# A nanobody at the helical face of an anti-sigma-factor antagonist

Target, an anti-sigma-factor antagonist from Thermincola potens: MCMLQINRAETGETVQISLSGDLDISSVNIFRRCTDDLCSDAREIHFDLSGLEFIDSTGVGALAEMVDLLEGKGYKVKFTNITDDIYEILEIIGLPQWLGEEKFYRQNE

Starting nanobody: QVQLVESGGALVQPGGSLRLSCAASGFTLSGSVVRWYRQAPGKEREWVAGMLFILDRTSYEDSVKGRFTISRDDARNTVYLQMNSLKPEDTAVYYCNVVSLREYWGQGTQVTVSS

Co-folded model of the target and the binder:
Amino acid sequence: MCMLQINRAETGETVQISLSGDLDISSVNIFRRCTDDLCSDAREIHFDLSGLEFIDSTGVGALAEMVDLLEGKGYKVKFTNITDDIYEILEIIGLPQWLGEEKFYRQNE
Amino acid sequence: QVQLVESGGALVQPGGSLRLSCAASGFTLSGSVVRWYRQAPGKEREWVAGMLFILDRTSYEDSVKGRFTISRDDARNTVYLQMNSLKPEDTAVYYCNVVSLREYWGQGTQVTVSS
Repeated sequence: MCMLQINRAETGETVQISLSGDLDISSVNIFRRCTDDLCSDAREIHFDLSGLEFIDSTGVGALAEMVDLLEGKGYKVKFTNITDDIYEILEIIGLPQWLGEEKFYRQNE
Repeated sequence: QVQLVESGGALVQPGGSLRLSCAASGFTLSGSVVRWYRQAPGKEREWVAGMLFILDRTSYEDSVKGRFTISRDDARNTVYLQMNSLKPEDTAVYYCNVVSLREYWGQGTQVTVSS
């Protein structure tokens, strides 16, 4: 089991948050705190999922919750570099259809 | 054959209640995003409510919050829209929209709220 790791980088008004490892019931609380203490200048939050190896329905629920929270604060949210395996899970659950497909960018396209 | 069939639309007095059904055949609703839309005469179709099945999350348009409730019956492959405290402005044709591997629309069911 790969422990979830989160790296955050700020460039101008964009915060990039890179996830590596597993996002599931054992790690969702780490994920929920990843936007604590955001700079007031940030306008967009981009979640880079290229390092995400596994996600379960609890993790997908946490993504949905995070989007609701961040958009409620006025941020624009995107998920980028989504691998085919992860995107298939998101699509089976229906997350892109629920939140808007324009928020989801696959790794090779 | 794949179908979505809405039912339960009727004429009702203001303050009344109705339950709409959206029954799917030829595919399973589980793993879907289900939405209710409505279209009043001379107006554009508008989103009313939605359900993300696997996560059991629901969302409602502000004007129906607290009055409308989506629910499901997986054994009957059916989604419901319980509409309480109905108002004349709720008068519309109500449509079920389902997105899974493909997108499906029902034919609509007429709800009329009038004294």

The site is a helical face where the target's W98 and several small or aliphatic residues lie near the acidic E65 and D68. At the start, binder V33 and L52 rest on target G94 and W98, binder I54 and L55 meet target I93, and binder R57 forms a salt bridge with target D68. Binder R35 hydrogen-bonds to the backbone of target Q97.

All structures and outcomes here are predictions from a modelled interface, not measurements. Numbering runs sequentially along each chain, without an antibody scheme. Swaps are always in the binder, and each variant is compared with the working design, the best one so far.

## CDR2 and the patch around target W98

What does L52H+R57Y+S59A do?

Result: It is predicted to be very harmful, and no reliable pose emerges. The swaps replace both side chains of CDR2 that pack on target W98, along with the arginine paired with target D68. Disturbing both areas together may be too much.

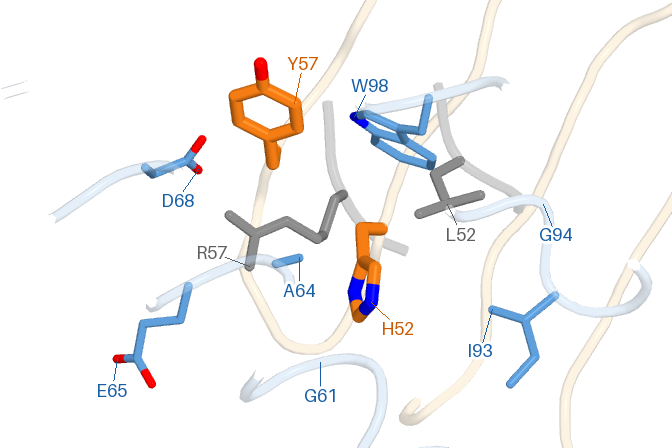
R57Y and L52H near target D68 and W98, with old side chains gray, new ones orange and target residues blue. Here and below, any dashes link polar atoms that lie close in one sampled model; the text follows the consensus of the predictions, so the two can differ.

How does V33G+L52H+S59A fare?

Result: It scores far below the working design, with no dependable pose. All three original residues touch target W98. Glycine removes a side chain and histidine is more polar than leucine, so the hydrophobic cover may thin out.

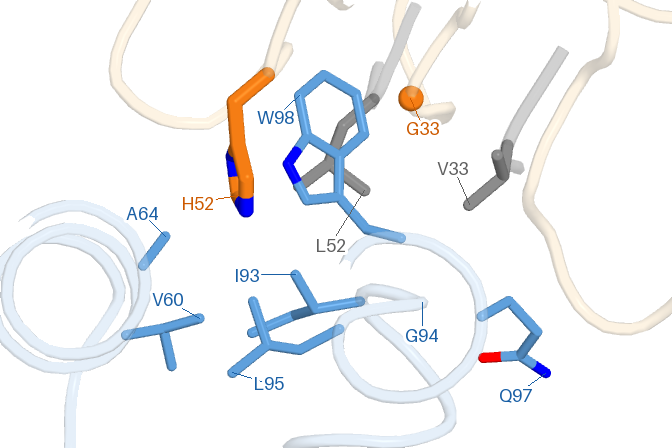
L52H and V33G beside target G94 and W98.

What happens with G50F+I54A+S100E?

Result: The modelled interaction gets much weaker, and the binder's placement is uncertain. Phenylalanine may crowd the spot where G50 grazes target W98, while alanine shortens the side chain lying on target I93. Binder S100 has no steady contact to lose.

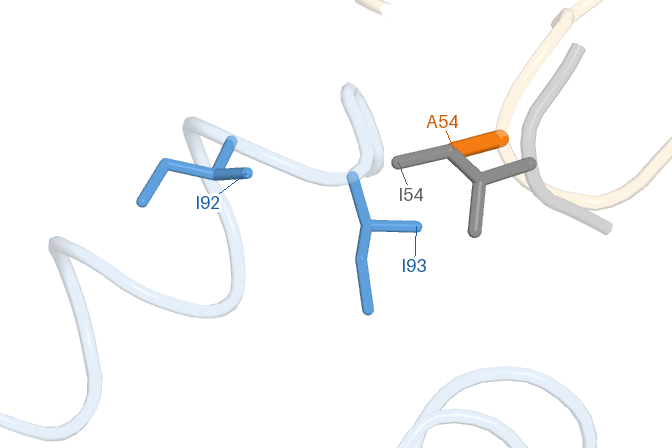
I54A near target I92 and I93, with the variant laid onto the earlier pose.

What about V33I+L52N+F53L?

Result: This is a far poorer predicted binder, lacking a trustworthy pose. Asparagine puts a small amide where leucine covers target G94 and W98, a plausible cost. Binder F53 has no regular target contact, and the role of V33I cannot be separated.

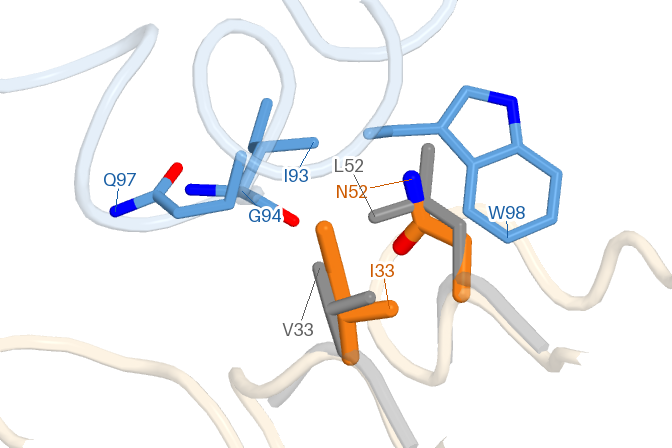
V33I and L52N near target G94, Q97 and W98, with the variant laid onto the earlier pose.

## Binder position 57 and the acidic helix

How does V33I+R57M+V99I compare?

Result: It is predicted to be beneficial and becomes the working design. The longer I33 keeps target G94 and W98 and adds Q97. M57 still packs on target A64 but gives up the salt bridge to D68, and I99 only brushes target Q97. Extra packing at 33 may offset these losses, though no swap is tested alone.

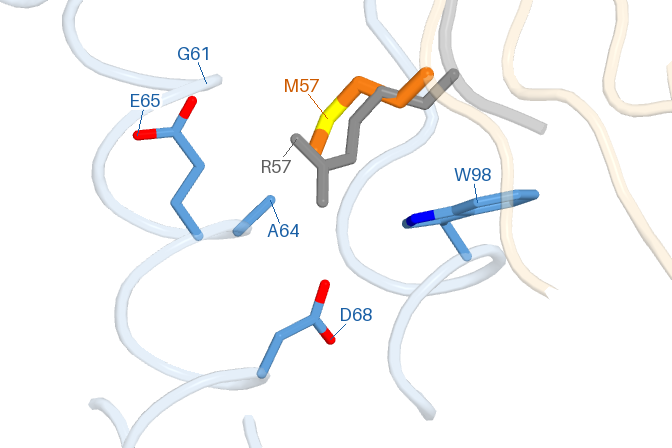
R57M among target A64, E65 and D68.

What follows from I33G+L52H+M57Y?

Result: It is predicted to be strongly deleterious, and no convincing pose is found. Both aliphatic side chains over target G94 and W98 are replaced, and the tyrosine introduced near target A64 does not appear to compensate.

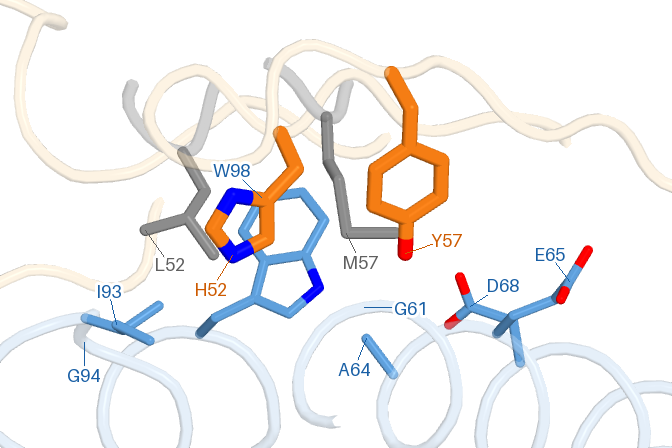
M57Y and L52H near target A64, D68 and W98.

And L52H+M57Y+I99V?

Result: This too scores far below the working design, without a settled pose. I33 stays, and the shortened residue at 99 had little contact with target Q97. Suspicion falls on the H52 and Y57 pair in this background, but there are no new contacts to confirm it.

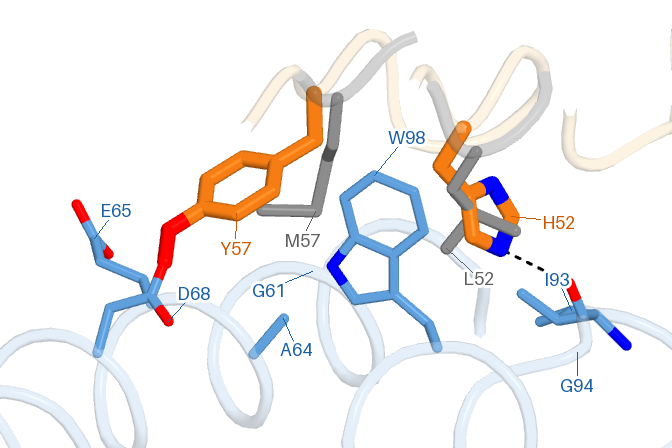
L52H and M57Y near target G94, W98 and D68.

## The CDR2 tip and its neighbors

What does I54L+L55F+S59F change?

Result: The modelled interaction gets weaker, and the binder docks differently. L54 leaves target I93 and just grazes T58. F55 trades target S57, V60 and I93 for G61, A62 and E65, while F59 packs on target W98 and L99. The rings find partners, but these seem not to make up for the original fit.

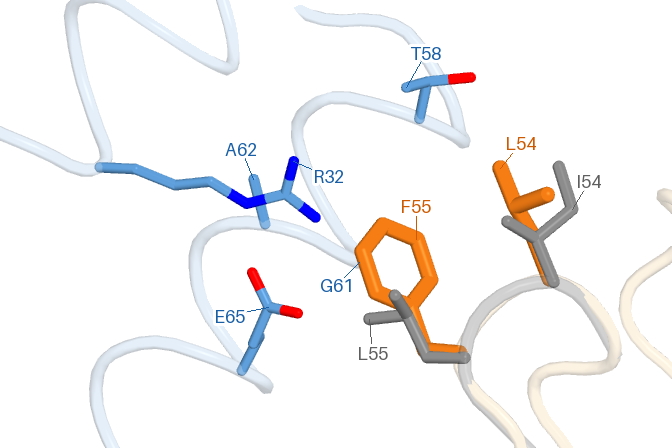
L55F and I54L near target T58, G61, A62 and E65, with the old binder laid onto the new pose.

How does I33M+M51Y+L52I turn out?

Result: It is predicted to be very harmful, leaving no reliable pose. Positions 33 and 52 stay hydrophobic but change shape against target G94 and W98, and a bulky ring replaces M51, which scarcely reaches W98. Hydrophobic character alone seems insufficient.

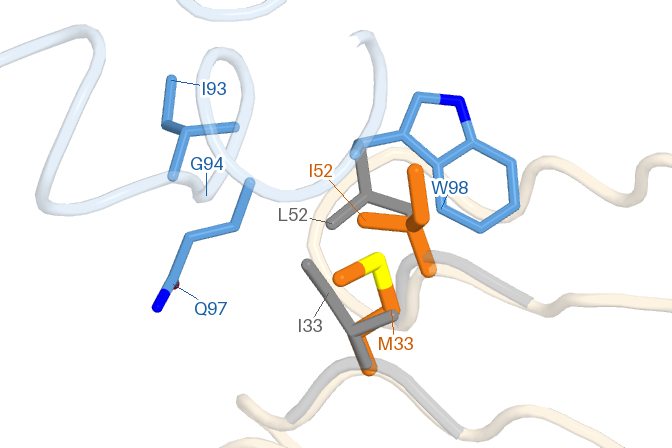
I33M and L52I near target G94, Q97 and W98, with the variant laid onto the earlier pose.

What is the effect of I33T+G50N+I99N?

Result: It is a much poorer predicted binder whose position is unresolved. All three swaps bring polar groups toward target Q97 and W98. Burying such groups without hydrogen-bond partners is costly, which may be the trouble here.

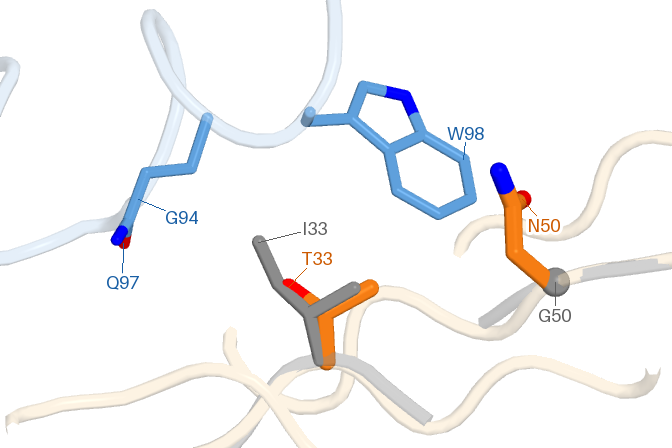
I33T and G50N near target G94, Q97 and W98, with the variant laid onto the earlier pose.

## CDR3 and the flanks of target W98

What happens with M57Y+S100Y+R102T?

Result: The modelled interaction gets stronger, and all three swaps are carried forward. Where M57 packs only on target A64, Y57 also reaches E65, D68 and W98, and hydrogen-bonds to D68. Tyrosine suits this boundary, offering a ring for packing and a hydroxyl for the acid.

Binder R35 gains a hydrogen bond to the backbone of target W98, and binder L52 picks up target I93. Positions 100 and 102 make no steady contact before or after, so Y57 is the likeliest contributor, though indirect CDR3 effects remain possible.

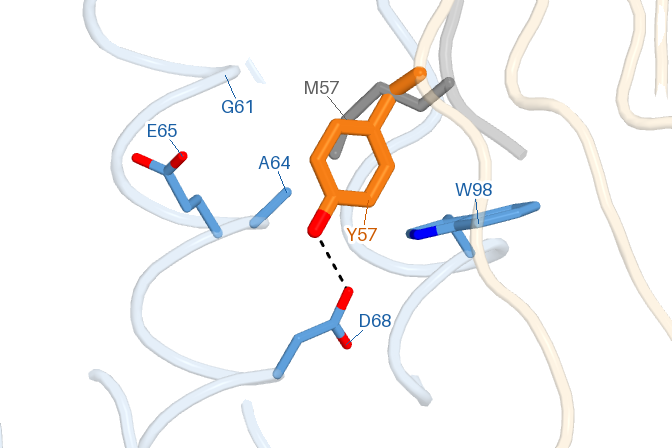
M57Y among target A64, E65, D68 and W98.

How does I33G+S59A+I99V fare?

Result: It scores far below the working design and has no dependable pose. Every swap shrinks a side chain near target Q97 or W98, possibly leaving that patch poorly supported.

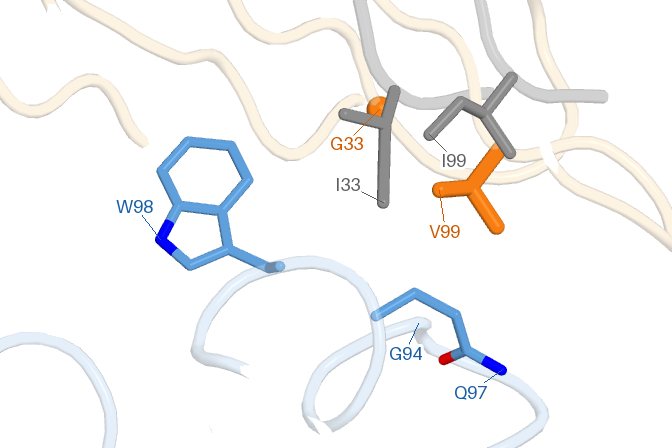
I99V and I33G beside target G94, Q97 and W98.

What about I33G+L52H+S59A?

Result: It is predicted to be helpful and becomes the working design, in a shifted pose. G33 hardly touches target W98, H52 keeps W98 while letting go of I93 and G94, and A59 moves from target W98 to L69. Binder R35 loses its bond to the backbone of target Q97, but now packs on W98 and D68 and forms a salt bridge with D68. Binder I54 leaves target I93, and binder L55 leaves target S57.

The smaller residues may make room for this new seating. The previous variant differs only in having L52 and V99, so H52, I99 or both matter here. Glycine, histidine and alanine at these positions fared badly in the starting background, which shows how much they depend on context.

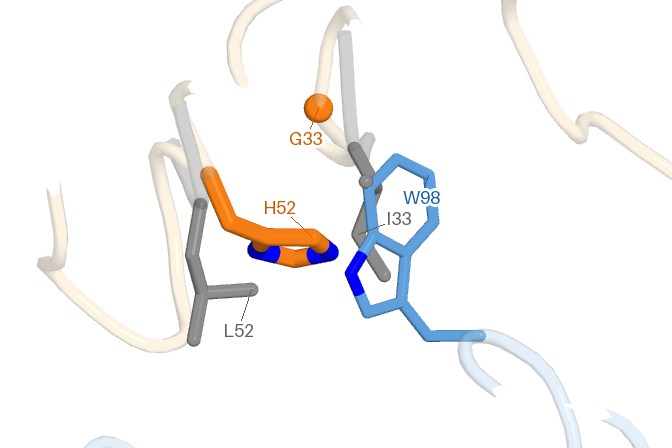
L52H and I33G beside target W98, with the old binder laid onto the new pose.

## Binder R35, Y57 and target D68

What does R35H+H52S+T58Y do?

Result: It is predicted to be highly deleterious, with no credible pose. Histidine is shorter than arginine and mostly uncharged, so it is unlikely to keep the salt bridge to target D68. Serine removes a ring from target W98, and tyrosine adds bulk where binder T58 skims target E65.

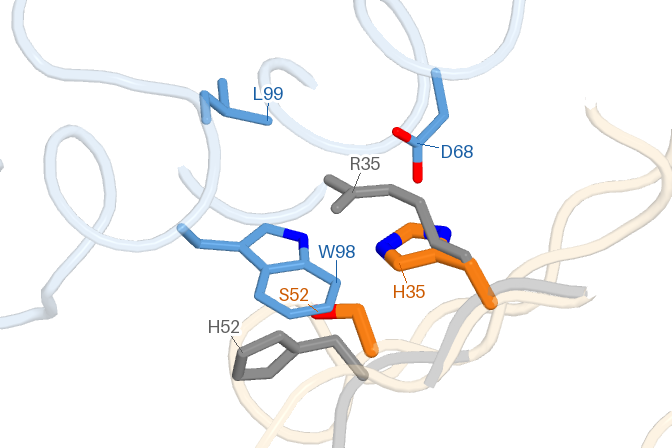
R35H and H52S near target D68, W98 and L99, with the variant laid onto the earlier pose.

How does R35Y+Y57H+I99F compare?

Result: The modelled interaction gets far weaker, and the pose is uncertain. Both residues that bond to target D68 change: position 35 loses its charge and 57 loses reach. Phenylalanine may also crowd target W98, on which binder I99 now packs.

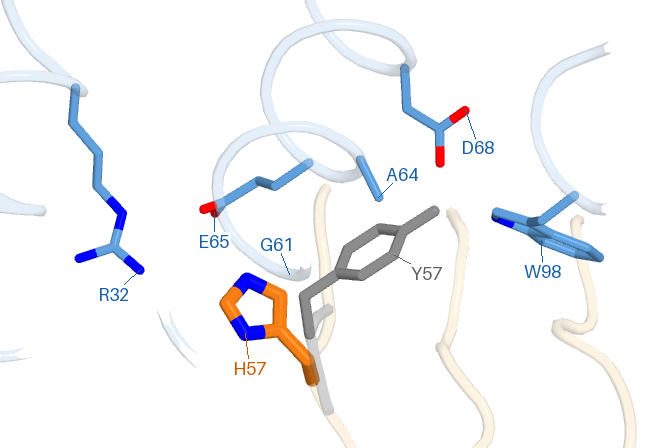
Y57H near target E65, D68 and W98, with the variant laid onto the earlier pose.

What follows from G33I+H52L+Y57M?

Result: It scores far below the working design, and the pose shifts. Older contacts return: I33 on target Q97 and W98, L52 on target G94 and W98, binder I54 on target I93, and binder R35 bonded to the backbone of target Q97. However, R35 loses its salt bridge to target D68, and M57 retains only target A64, with no hydrogen bonds. The restored contacts appear to be worth less than the network around D68.

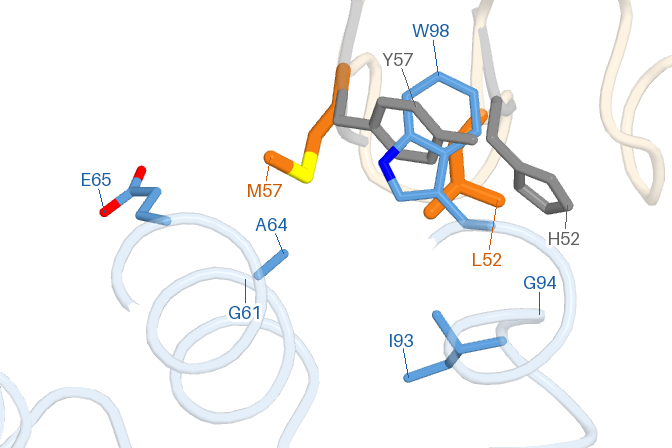
Y57M and H52L near target A64, G94 and W98, with the old binder laid onto the new pose.

What is the effect of R35D+L55R+Y57W?

Result: It is a much poorer predicted binder, with no reliable placement. Aspartate would face target D68 with a like charge, arginine replaces a leucine packed on target W98, and tryptophan lacks the hydroxyl of Y57. Any of these could contribute.

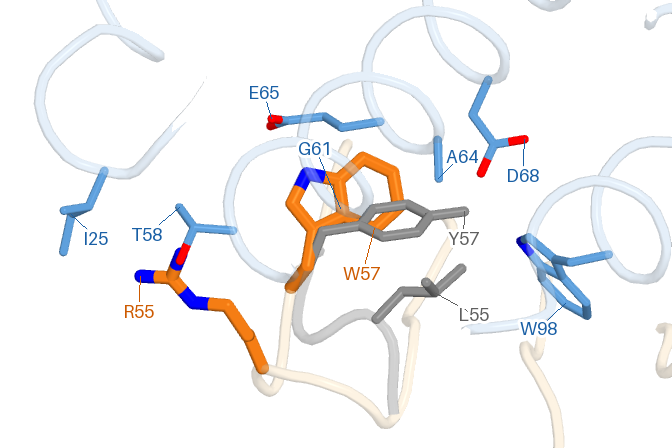
Y57W and L55R near target E65, D68 and W98, with the variant laid onto the earlier pose.

How does V34T+R35E+L55I turn out?

Result: It is predicted to be very harmful, and no firm pose appears. The other swaps are modest changes to residues at or near target W98, so reversing the charge opposite target D68 is the most plausible cause.

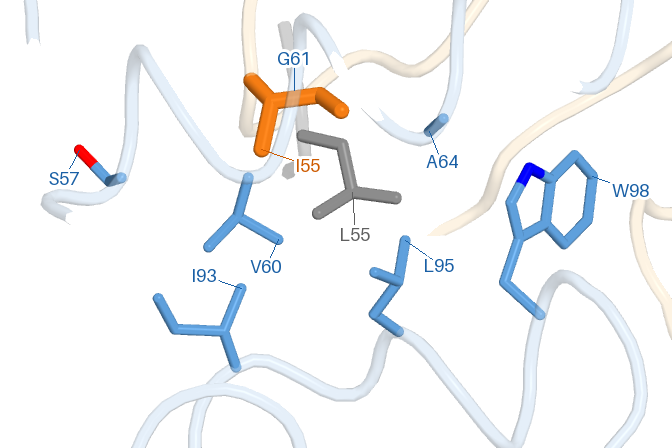
L55I near target V60, I93 and W98, with the variant laid onto the earlier pose.

## What this target wants from a binder

The best design is the one reached through I33G+L52H+S59A. Relative to the start it carries V33G+L52H+R57Y+S59A+V99I+S100Y+R102T, and it is a far better predicted binder with a confidently modelled interface.

Its sequence: QVQLVESGGALVQPGGSLRLSCAASGFTLSGSGVRWYRQAPGKEREWVAGMHFILDYTAYEDSVKGRFTISRDDARNTVYLQMNSLKPEDTAVYYCNVIYLTEYWGQGTQVTVSS

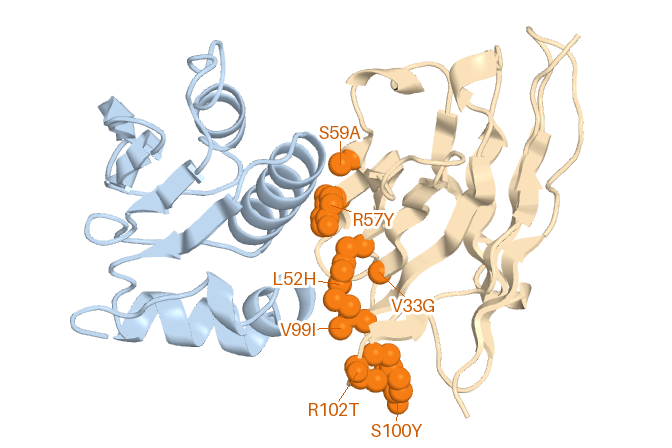
The whole final complex, with the target pale blue, the binder pale orange and side chains that differ from the start as orange spheres.

The predictions favor a binder that holds target W98 and D68 together. Binder R35 and Y57 each span both: the long, positive arginine pairs with D68 and packs on W98, while the tyrosine hydrogen-bonds to both and lies along target A64 and E65. Binder H52, L55 and I99 surround W98 with a compact ring and aliphatic side chains.

Small residues at binder positions 33 and 59 suit this pose, with A59 resting on target L69, but they are favored only alongside the other swaps. The framework contributes too: binder W47 packs on target D68, L69 and G72, and binder D62 forms a salt bridge with target K73. The contacts do not explain a role for binder Y100 or T102.

With every swap tested in a group, the cautions are inferences. The predictions argue against replacing binder R35, especially with an acid, against giving up Y57 once it is in this network, and against adding bulk at binder positions 50 or 55 or small polar residues at 52 and 99.